# Editing a minibinder against dTDP-4-dehydrorhamnose 3,5-epimerase

The target is bacterial dTDP-4-dehydrorhamnose 3,5-epimerase.

Target sequence: MSQGQIHDVLVVPLKKVVNERGHLLEVQRNDDCHFPGFGQVYLTATKPGVVKAWYRHHRQIDQIALAEGTLQLVLYDARDASPTCGMVQEILIDDNQPALVQIPTGIWHGFRAVGNEPALLLHLNTIPYSFEDTDEDRLPSAAPEIPFRWDA

Starting binder: MTLEEFLKKAENWKPEVLAFVELPEKGSTLGVFLLDGVIFSFEAYGLVPEEEAVELFKEMFIEVFAEYIRRAQ

Predicted structure:
């Protein structure tokens, strides 16, 4: 059901270093050419099989990396002026292929933890959370407006 | 920068802890650190307190980067 790569979505491969004491992952540098600015960093856990969808921002750029587990990330381009308007993109992220995904404004996104373990997501967003103005549109995970079905 | 200069600077590093969580089912500890404008995700094997995780992070980062400097000489 994936239709390709959405315009201005970045999938940045990350390098993991491993030794006898642990794992080290450089997630983002402030001198990266794709660095969008810093607002807030936080971790979330998603239980196995749980879907969290759909979210869209108009000012905030969202970035997602995976600290643990396996994640199915799904993006939908609803931007009227986009050359990829109407496109769905699926991205699978796991411990063996670590990546940072940069999601531009106007893109609907959602995700599901895959496998038997929780997915631990590192969120690197450009705007800190504001209780008075969340900059967040929501749709139910089964919303007919988005041409992707989580139960397929 | 020389290896000696790097190691001297590293003694004074104070990474900022952005997030810290224990993962008891895996037997590990996860920290998210900010150091000199770079965000790292570090997983230490074992359930360790935050200050120990910071020191383990610094040790691993120093080991990796010192080797890079040695190869460049």

All structures and outcomes here are computed predictions, not laboratory measurements.

## Val32Arg

Problem: Val32, on the binder's second strand, rests against target Leu43 and Leu122. What does arginine do here?

Solution: The variant scores far below the start, with no reliable binding pose. A long, charged side chain probably cannot settle between these leucines.

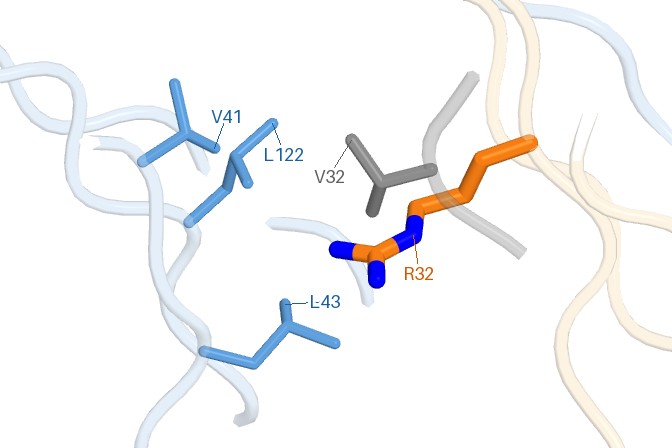
Val32Arg, overlaid on the earlier pose, with the old side chain gray, the new one orange, and target Val41, Leu43 and Leu122 blue. These views use one predicted model apiece and draw its polar contacts as dashes; the text counts only contacts that most of the models share.

## Ser41Ile

Problem: Ser41, on the binder's third strand, touches target Leu25 and hydrogen-bonds to its backbone. How does isoleucine compare?

Solution: The modelled interface improves, making this the current lead. Ile41 keeps those contacts and adds target Val27, Ala67 and Leu122, apparently filling a hydrophobic hollow that serine leaves open.

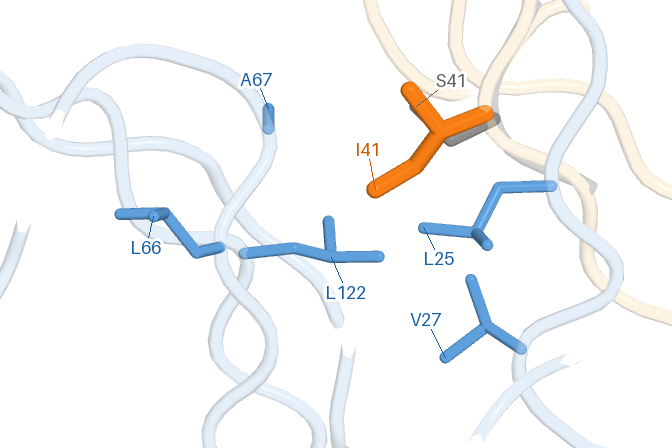
Ser41Ile among target Leu25, Val27, Ala67 and Leu122.

## Leu18Ala/Glu63Asp

Problem: The binder's first-strand Leu18 touches target Val41, while its helical Glu63 hydrogen-bonds to target Asn19 and salt-bridges Arg21. What if both shrink?

Solution: The pair is predicted to be harmless, and the current lead stays. Neither new residue holds a steady contact, suggesting that the old interactions contribute little.

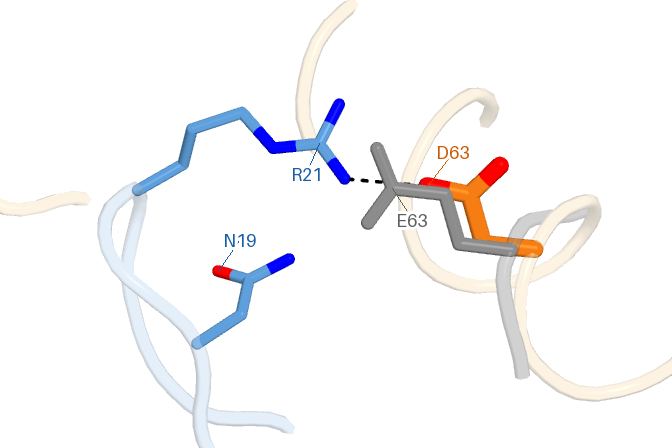
Glu63Asp near target Asn19 and Arg21.

## Lys26Met/Tyr45Leu/Glu63Leu

Problem: Binder loop residue Lys26 salt-bridges target Glu68 and Glu117, Tyr45 lies along target Glu20 to His23, and Glu63 meets target Asn19 and Arg21. How do nonpolar replacements fare?

Solution: They come out behind in the prediction. The salt bridges vanish, and Leu45 keeps only its backbone bond to target Arg21. Lost charge pairing and lost ring packing could both contribute.

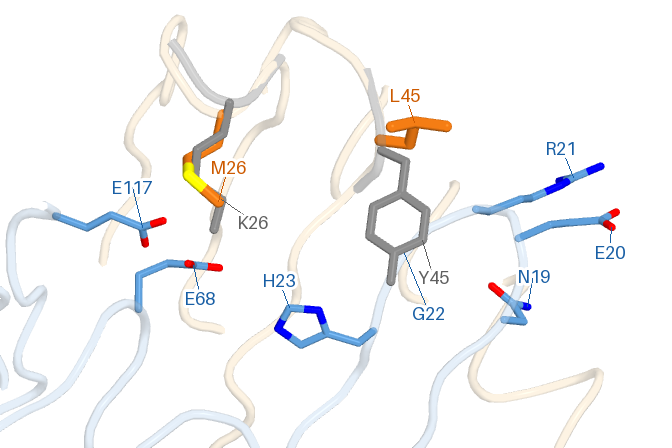
Tyr45Leu and Lys26Met with target Asn19 to His23, Glu68 and Glu117.

## Ile39Glu/Tyr68Glu

Problem: Binder Ile39 pairs with the backbone of target Val27 and Gln28 and touches Leu124. Binder Tyr68 hydrogen-bonds to target Lys15. What happens with glutamate at both?

Solution: The modelled interface deteriorates, although Glu68 salt-bridges target Lys15. Glu39 keeps its backbone bonds but trades target Leu124 for Phe38. A charge in that nonpolar setting is a plausible cost.

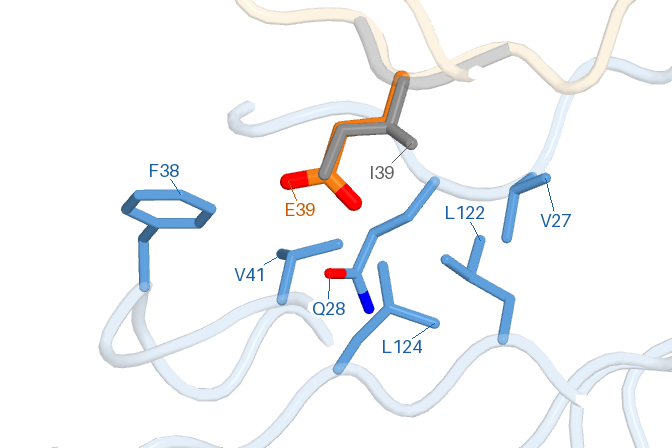
Ile39Glu beside target Val27, Gln28, Phe38 and Leu124.

## Gly37Ile

Problem: Gly37, in a binder loop, makes a backbone hydrogen bond with target Asn30. What follows from substituting isoleucine?

Solution: The edit is predicted to be very harmful, leaving the binder's placement uncertain. The turn may need a backbone shape that is easy for glycine and difficult for a beta-branched residue.

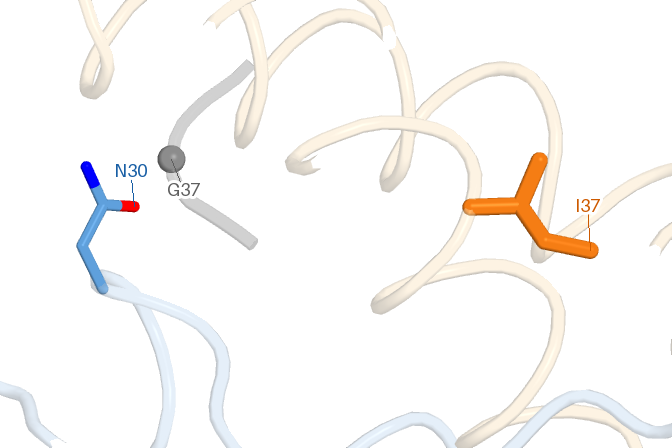
Gly37Ile, overlaid on the earlier pose, near target Asn30.

## Leu23Ile/Val32Lys/Gly37Ser

Problem: Binder Leu23 touches target Glu68, Val32 meets target Leu43 and Leu122, and Gly37 bonds to target Asn30. What does editing them together do?

Solution: This variant falls far behind in the prediction and has no dependable pose. Charge at position 32 is a suspect, given Val32Arg, but the other edits may share the blame.

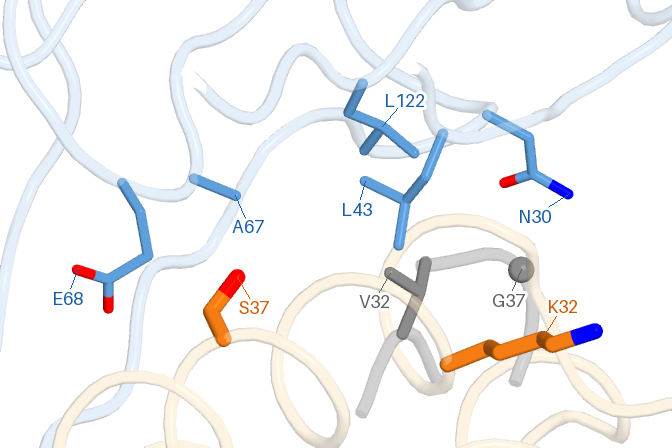
Val32Lys and Gly37Ser, overlaid on the earlier pose, with target Asn30, Leu43 and Leu122.

## Phe40Val/Phe42Lys

Problem: Both phenylalanines on the binder's third strand cover target Leu24, and Phe40 also reaches target Glu26. How do valine and lysine compare?

Solution: They are expected to reduce affinity sharply. Both still touch target Leu24 and Lys42 adds target His23, but Val40 no longer reaches target Glu26. The broad rings probably shield the leucine better.

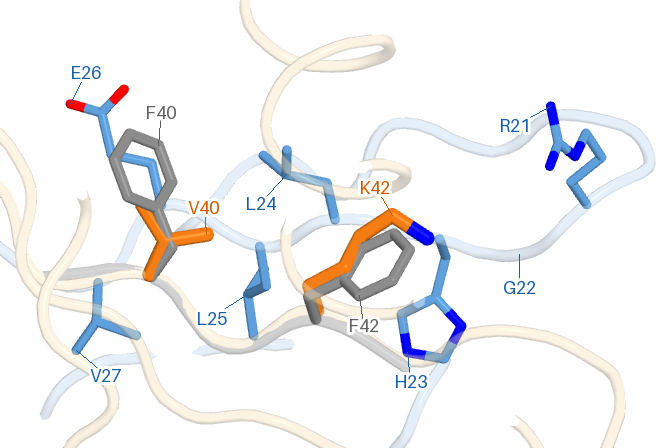
Phe40Val/Phe42Lys over target His23, Leu24 and Glu26.

## Val38Ile

Problem: Binder Val38 leans on target Glu26 and Arg29. Does an extra carbon matter?

Solution: The variant scores level with the current lead and is set aside. Ile38 touches the same neighbours, so the added bulk seems to find nothing new to cover.

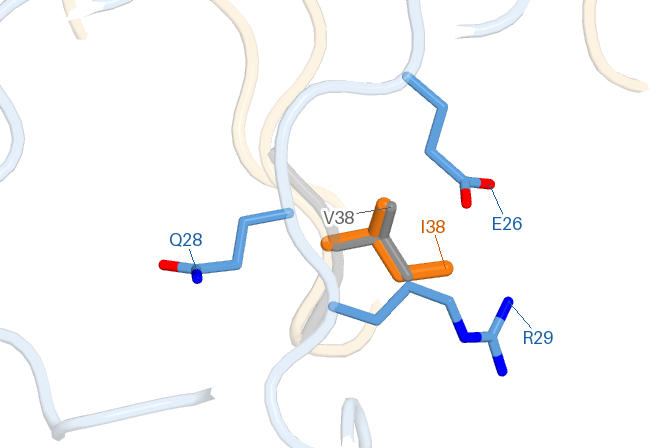
Val38Ile against target Glu26, Gln28 and Arg29.

## Gly37Arg/Val38Asn/Ile41Phe

Problem: Binder Gly37 and Val38 contact target Asn30, Glu26 and Arg29, while Ile41 occupies the hydrophobic hollow. What comes of two polar residues and a ring?

Solution: The modelled interface deteriorates. Arg37 salt-bridges target Asp31 and Asn38 hydrogen-bonds to target Arg29, but Phe41 exchanges target Val27 and Leu122 for His23 and Leu43. The binder's first strand loses contacts, perhaps wedged away by the ring.

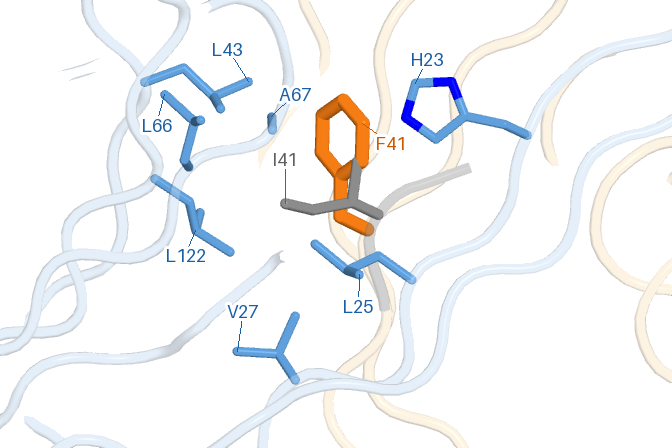
Ile41Phe among target His23, Leu25, Val27, Leu43, Ala67 and Leu122.

## Ile41Leu

Problem: Binder Ile41 touches target Leu25, Val27, Ala67 and Leu122. What changes with its isomer, leucine?

Solution: The swap is predicted to be harmless, and Ile41 stays. Leu41 contacts only target Leu25 and Ala67, so similar size and greasiness may matter more than exact branching.

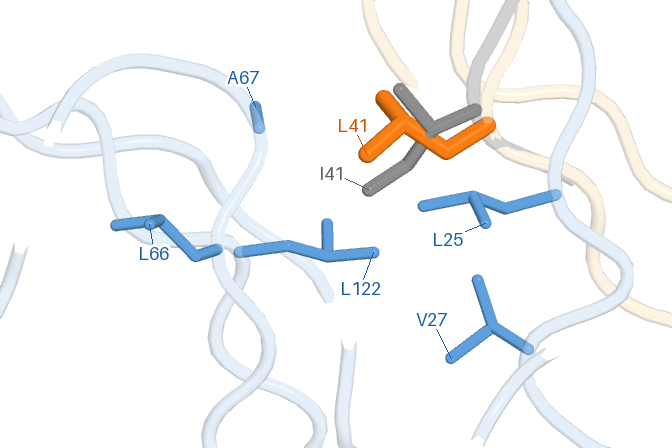
Ile41Leu with target Leu25, Val27, Ala67 and Leu122.

## Ile41Lys/Met60Asp

Problem: Binder Ile41 sits in the hollow, and Met60, on the second helix, spans target Val17 to Asn19 and Gly22 to Leu24. How do charges fare here?

Solution: The variant scores below the current lead. Lys41 hydrogen-bonds to target His23 and Ala67, and Asp60 engages target Asn19 and Arg21. These polar links apparently fail to repay the lost hydrophobic packing.

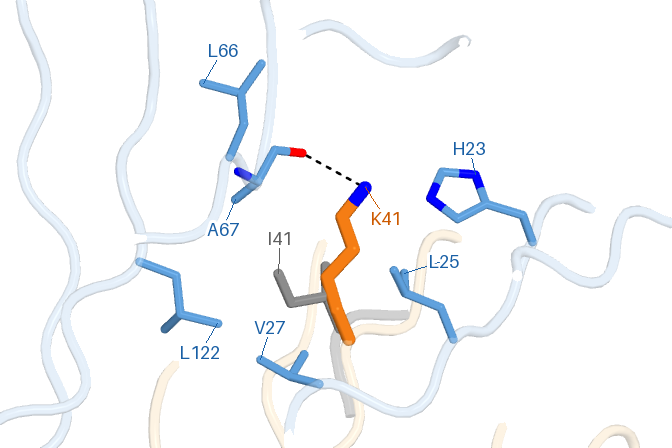
Ile41Lys beside target His23, Leu25 and Ala67.

## Ile39Thr/Tyr68Asp

Problem: Binder Ile39 touches target Leu124, and Tyr68 bonds to target Lys15. What do threonine and aspartate change?

Solution: The prediction hardly moves, so the current lead stands. Thr39 retains the backbone pairing and the contact with target Leu124, while Asp68 only grazes target Lys15. Beta-branched threonine plausibly suits the strand much as isoleucine does.

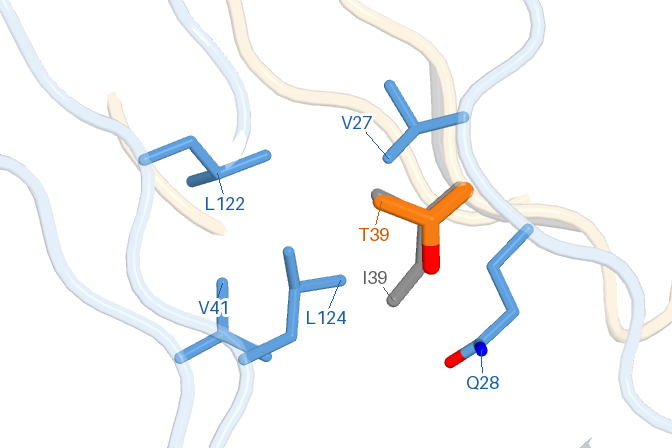
Ile39Thr near target Val27, Gln28 and Leu124.

## Phe42Tyr/Tyr68Arg

Problem: Binder Phe42 rests on target Leu24, and Tyr68 bonds to target Lys15. What if the first gains a hydroxyl and the second becomes arginine?

Solution: The pair is expected to enhance affinity and joins the current lead. Tyr42 covers target Gly22, His23 and Leu24, and Arg68 just brushes target Glu26. Either wider packing or charge attraction could be responsible.

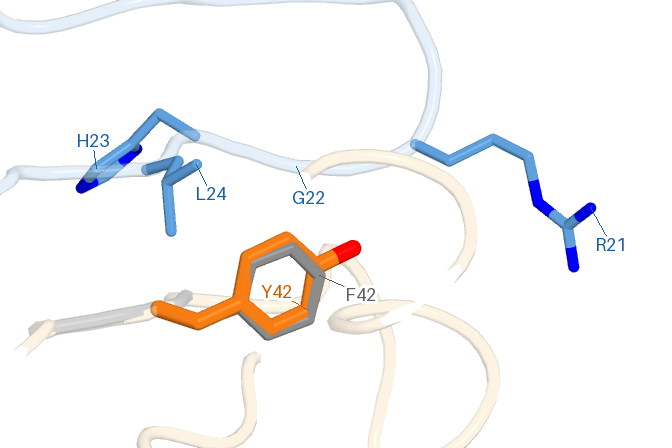
Phe42Tyr along target Arg21 to Leu24.

## Val21Glu/Phe57Ala/Phe65Glu

Problem: Binder Val21 skims target Leu43 and Leu120. On the binder's second helix, Phe57 contacts target Leu24 and Phe65 grazes target Glu26. What does replacing these hydrophobic residues do?

Solution: The variant comes out ahead in the prediction and becomes the current lead. Glu21 and Ala57 scarcely reach the target, while Glu65 salt-bridges target Arg29 despite lying near target Glu26. That bridge may explain the gain, though no edit is isolated.

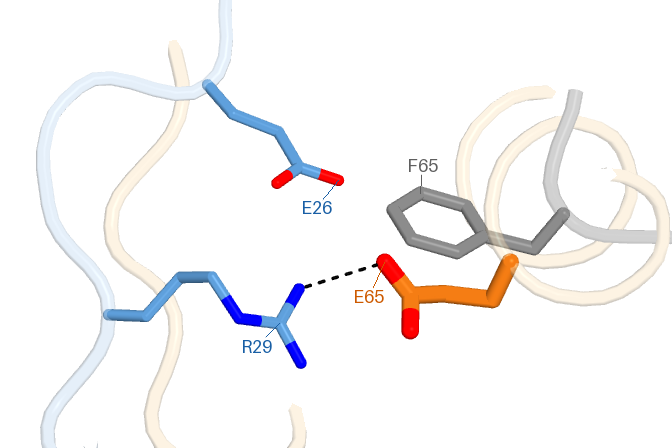
Phe65Glu with target Glu26 and Arg29.

## Tyr42Phe

Problem: Binder Tyr42 lies over target Gly22, His23 and Leu24. What happens without its hydroxyl?

Solution: The modelled interface is about as good, and Tyr42 stays. Phe42 covers the same residues, which suggests that the ring matters more than the hydroxyl.

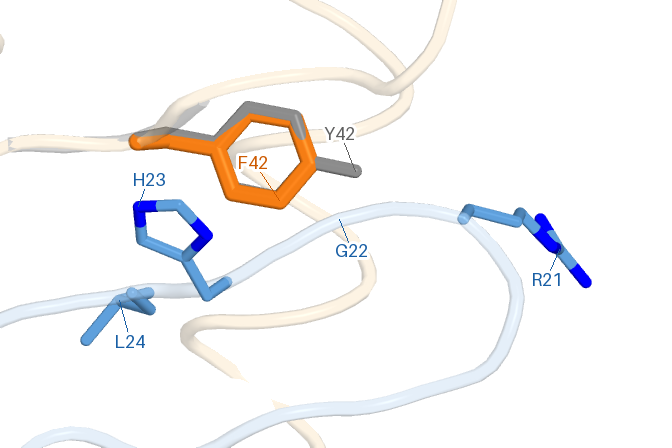
Tyr42Phe beside target Gly22, His23 and Leu24.

## Ala10Ser/Phe61Val

Problem: Ala10, on the binder's first helix, has no lasting target contact, and Phe61 only skims target Leu24 and Glu26. How do serine and valine fare?

Solution: Together they are predicted to be harmful. Ser10 remains off the interface and Val61 settles against target Leu24. These contacts do not explain the result, which may reflect the binder's internal packing.

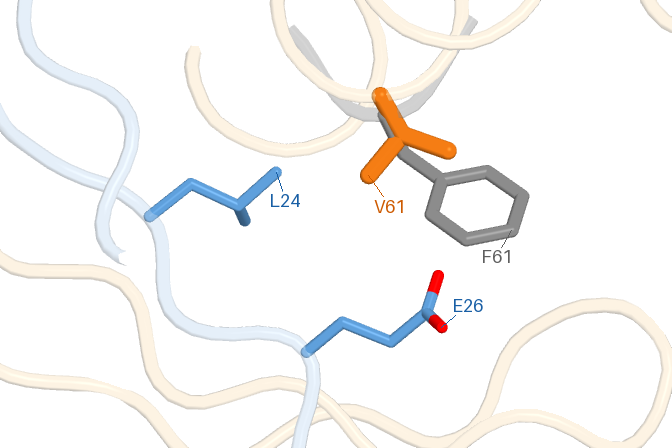
Phe61Val near target Leu24 and Glu26.

## Ile39Asn

Problem: Binder Ile39 now touches target Phe38 and Leu124. What does a neutral amide do here?

Solution: It scores on a par with the current lead, which is retained. Asn39 loses target Phe38 but keeps Leu124 and the backbone bonds to target Val27 and Gln28, probably this position's main job.

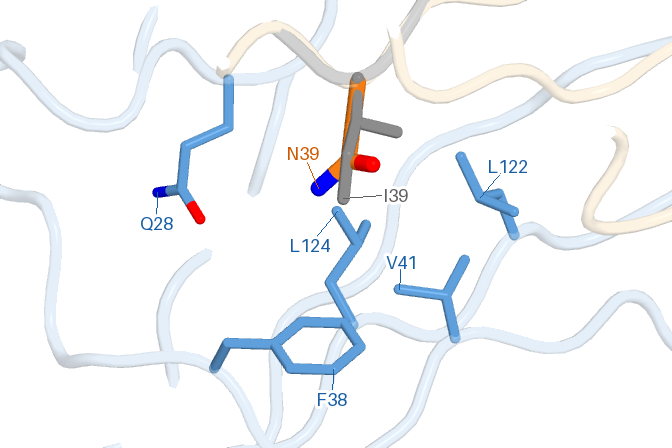
Ile39Asn among target Gln28, Phe38 and Leu124.

## Lys26Asp/Ala57Phe

Problem: Binder Lys26 salt-bridges target Glu68, and Ala57 hardly reaches target Leu24. What results from reversing the charge and restoring the ring?

Solution: The modelled interface deteriorates. Phe57 regains target Leu24, but Asp26 faces target Glu68 and Glu117, and binder Glu65 loses its salt bridge. Repulsion between acids is a likely contributor.

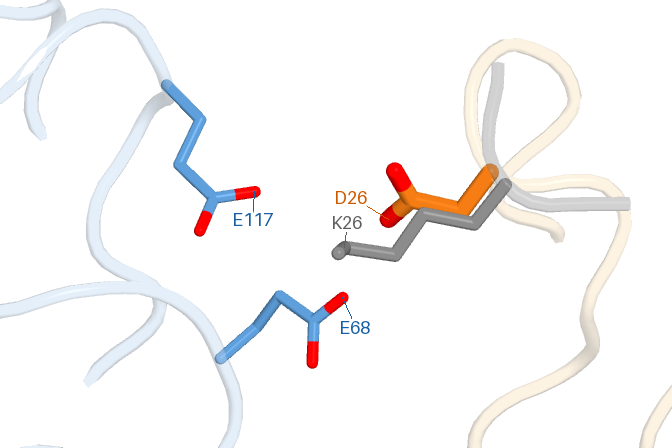
Lys26Asp facing target Glu68 and Glu117.

## The final design: Val21Glu/Ser41Ile/Phe42Tyr/Phe57Ala/Phe65Glu/Tyr68Arg

The best design overall scores far above the start, and its interface is confidently predicted.

Final binder: MTLEEFLKKAENWKPEVLAFEELPEKGSTLGVFLLDGVIFIYEAYGLVPEEEAVELAKEMFIEVEAERIRRAQ

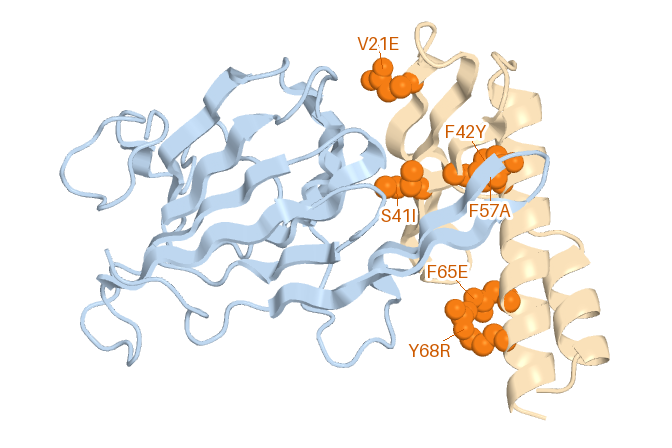
The final complex, with the target pale blue, the binder pale orange and side chains that differ from the start as orange spheres.

## What this target wants from a binder

The predictions favor a strand that pairs with the target's backbone between Arg21 and Asn30, using binder positions 37, 39, 41, 43 and 45. Position 41 does best with isoleucine or leucine against target Leu25 and Ala67, alongside a small hydrophobic residue such as binder Val32. Glycine suits position 37, while 39 accepts neutral polar residues as well as isoleucine.

Around target Leu24, the models favor aromatic rings at binder positions 40 and 42, with methionine at 60. At the edges they favor complementary charges: in the final complex, binder Lys26 pairs with target Glu68, binder Glu65 with target Arg29, and binder Arg68 with target Glu26. These preferences rest largely on combined edits.

The clearest things to avoid in the binder are arginine at 32 and isoleucine at 37. Less certainly, the predictions disfavor charge at 39, 41 or 60, a bulky ring at 41, an acid at 26, and loss of the rings at 45 or 61.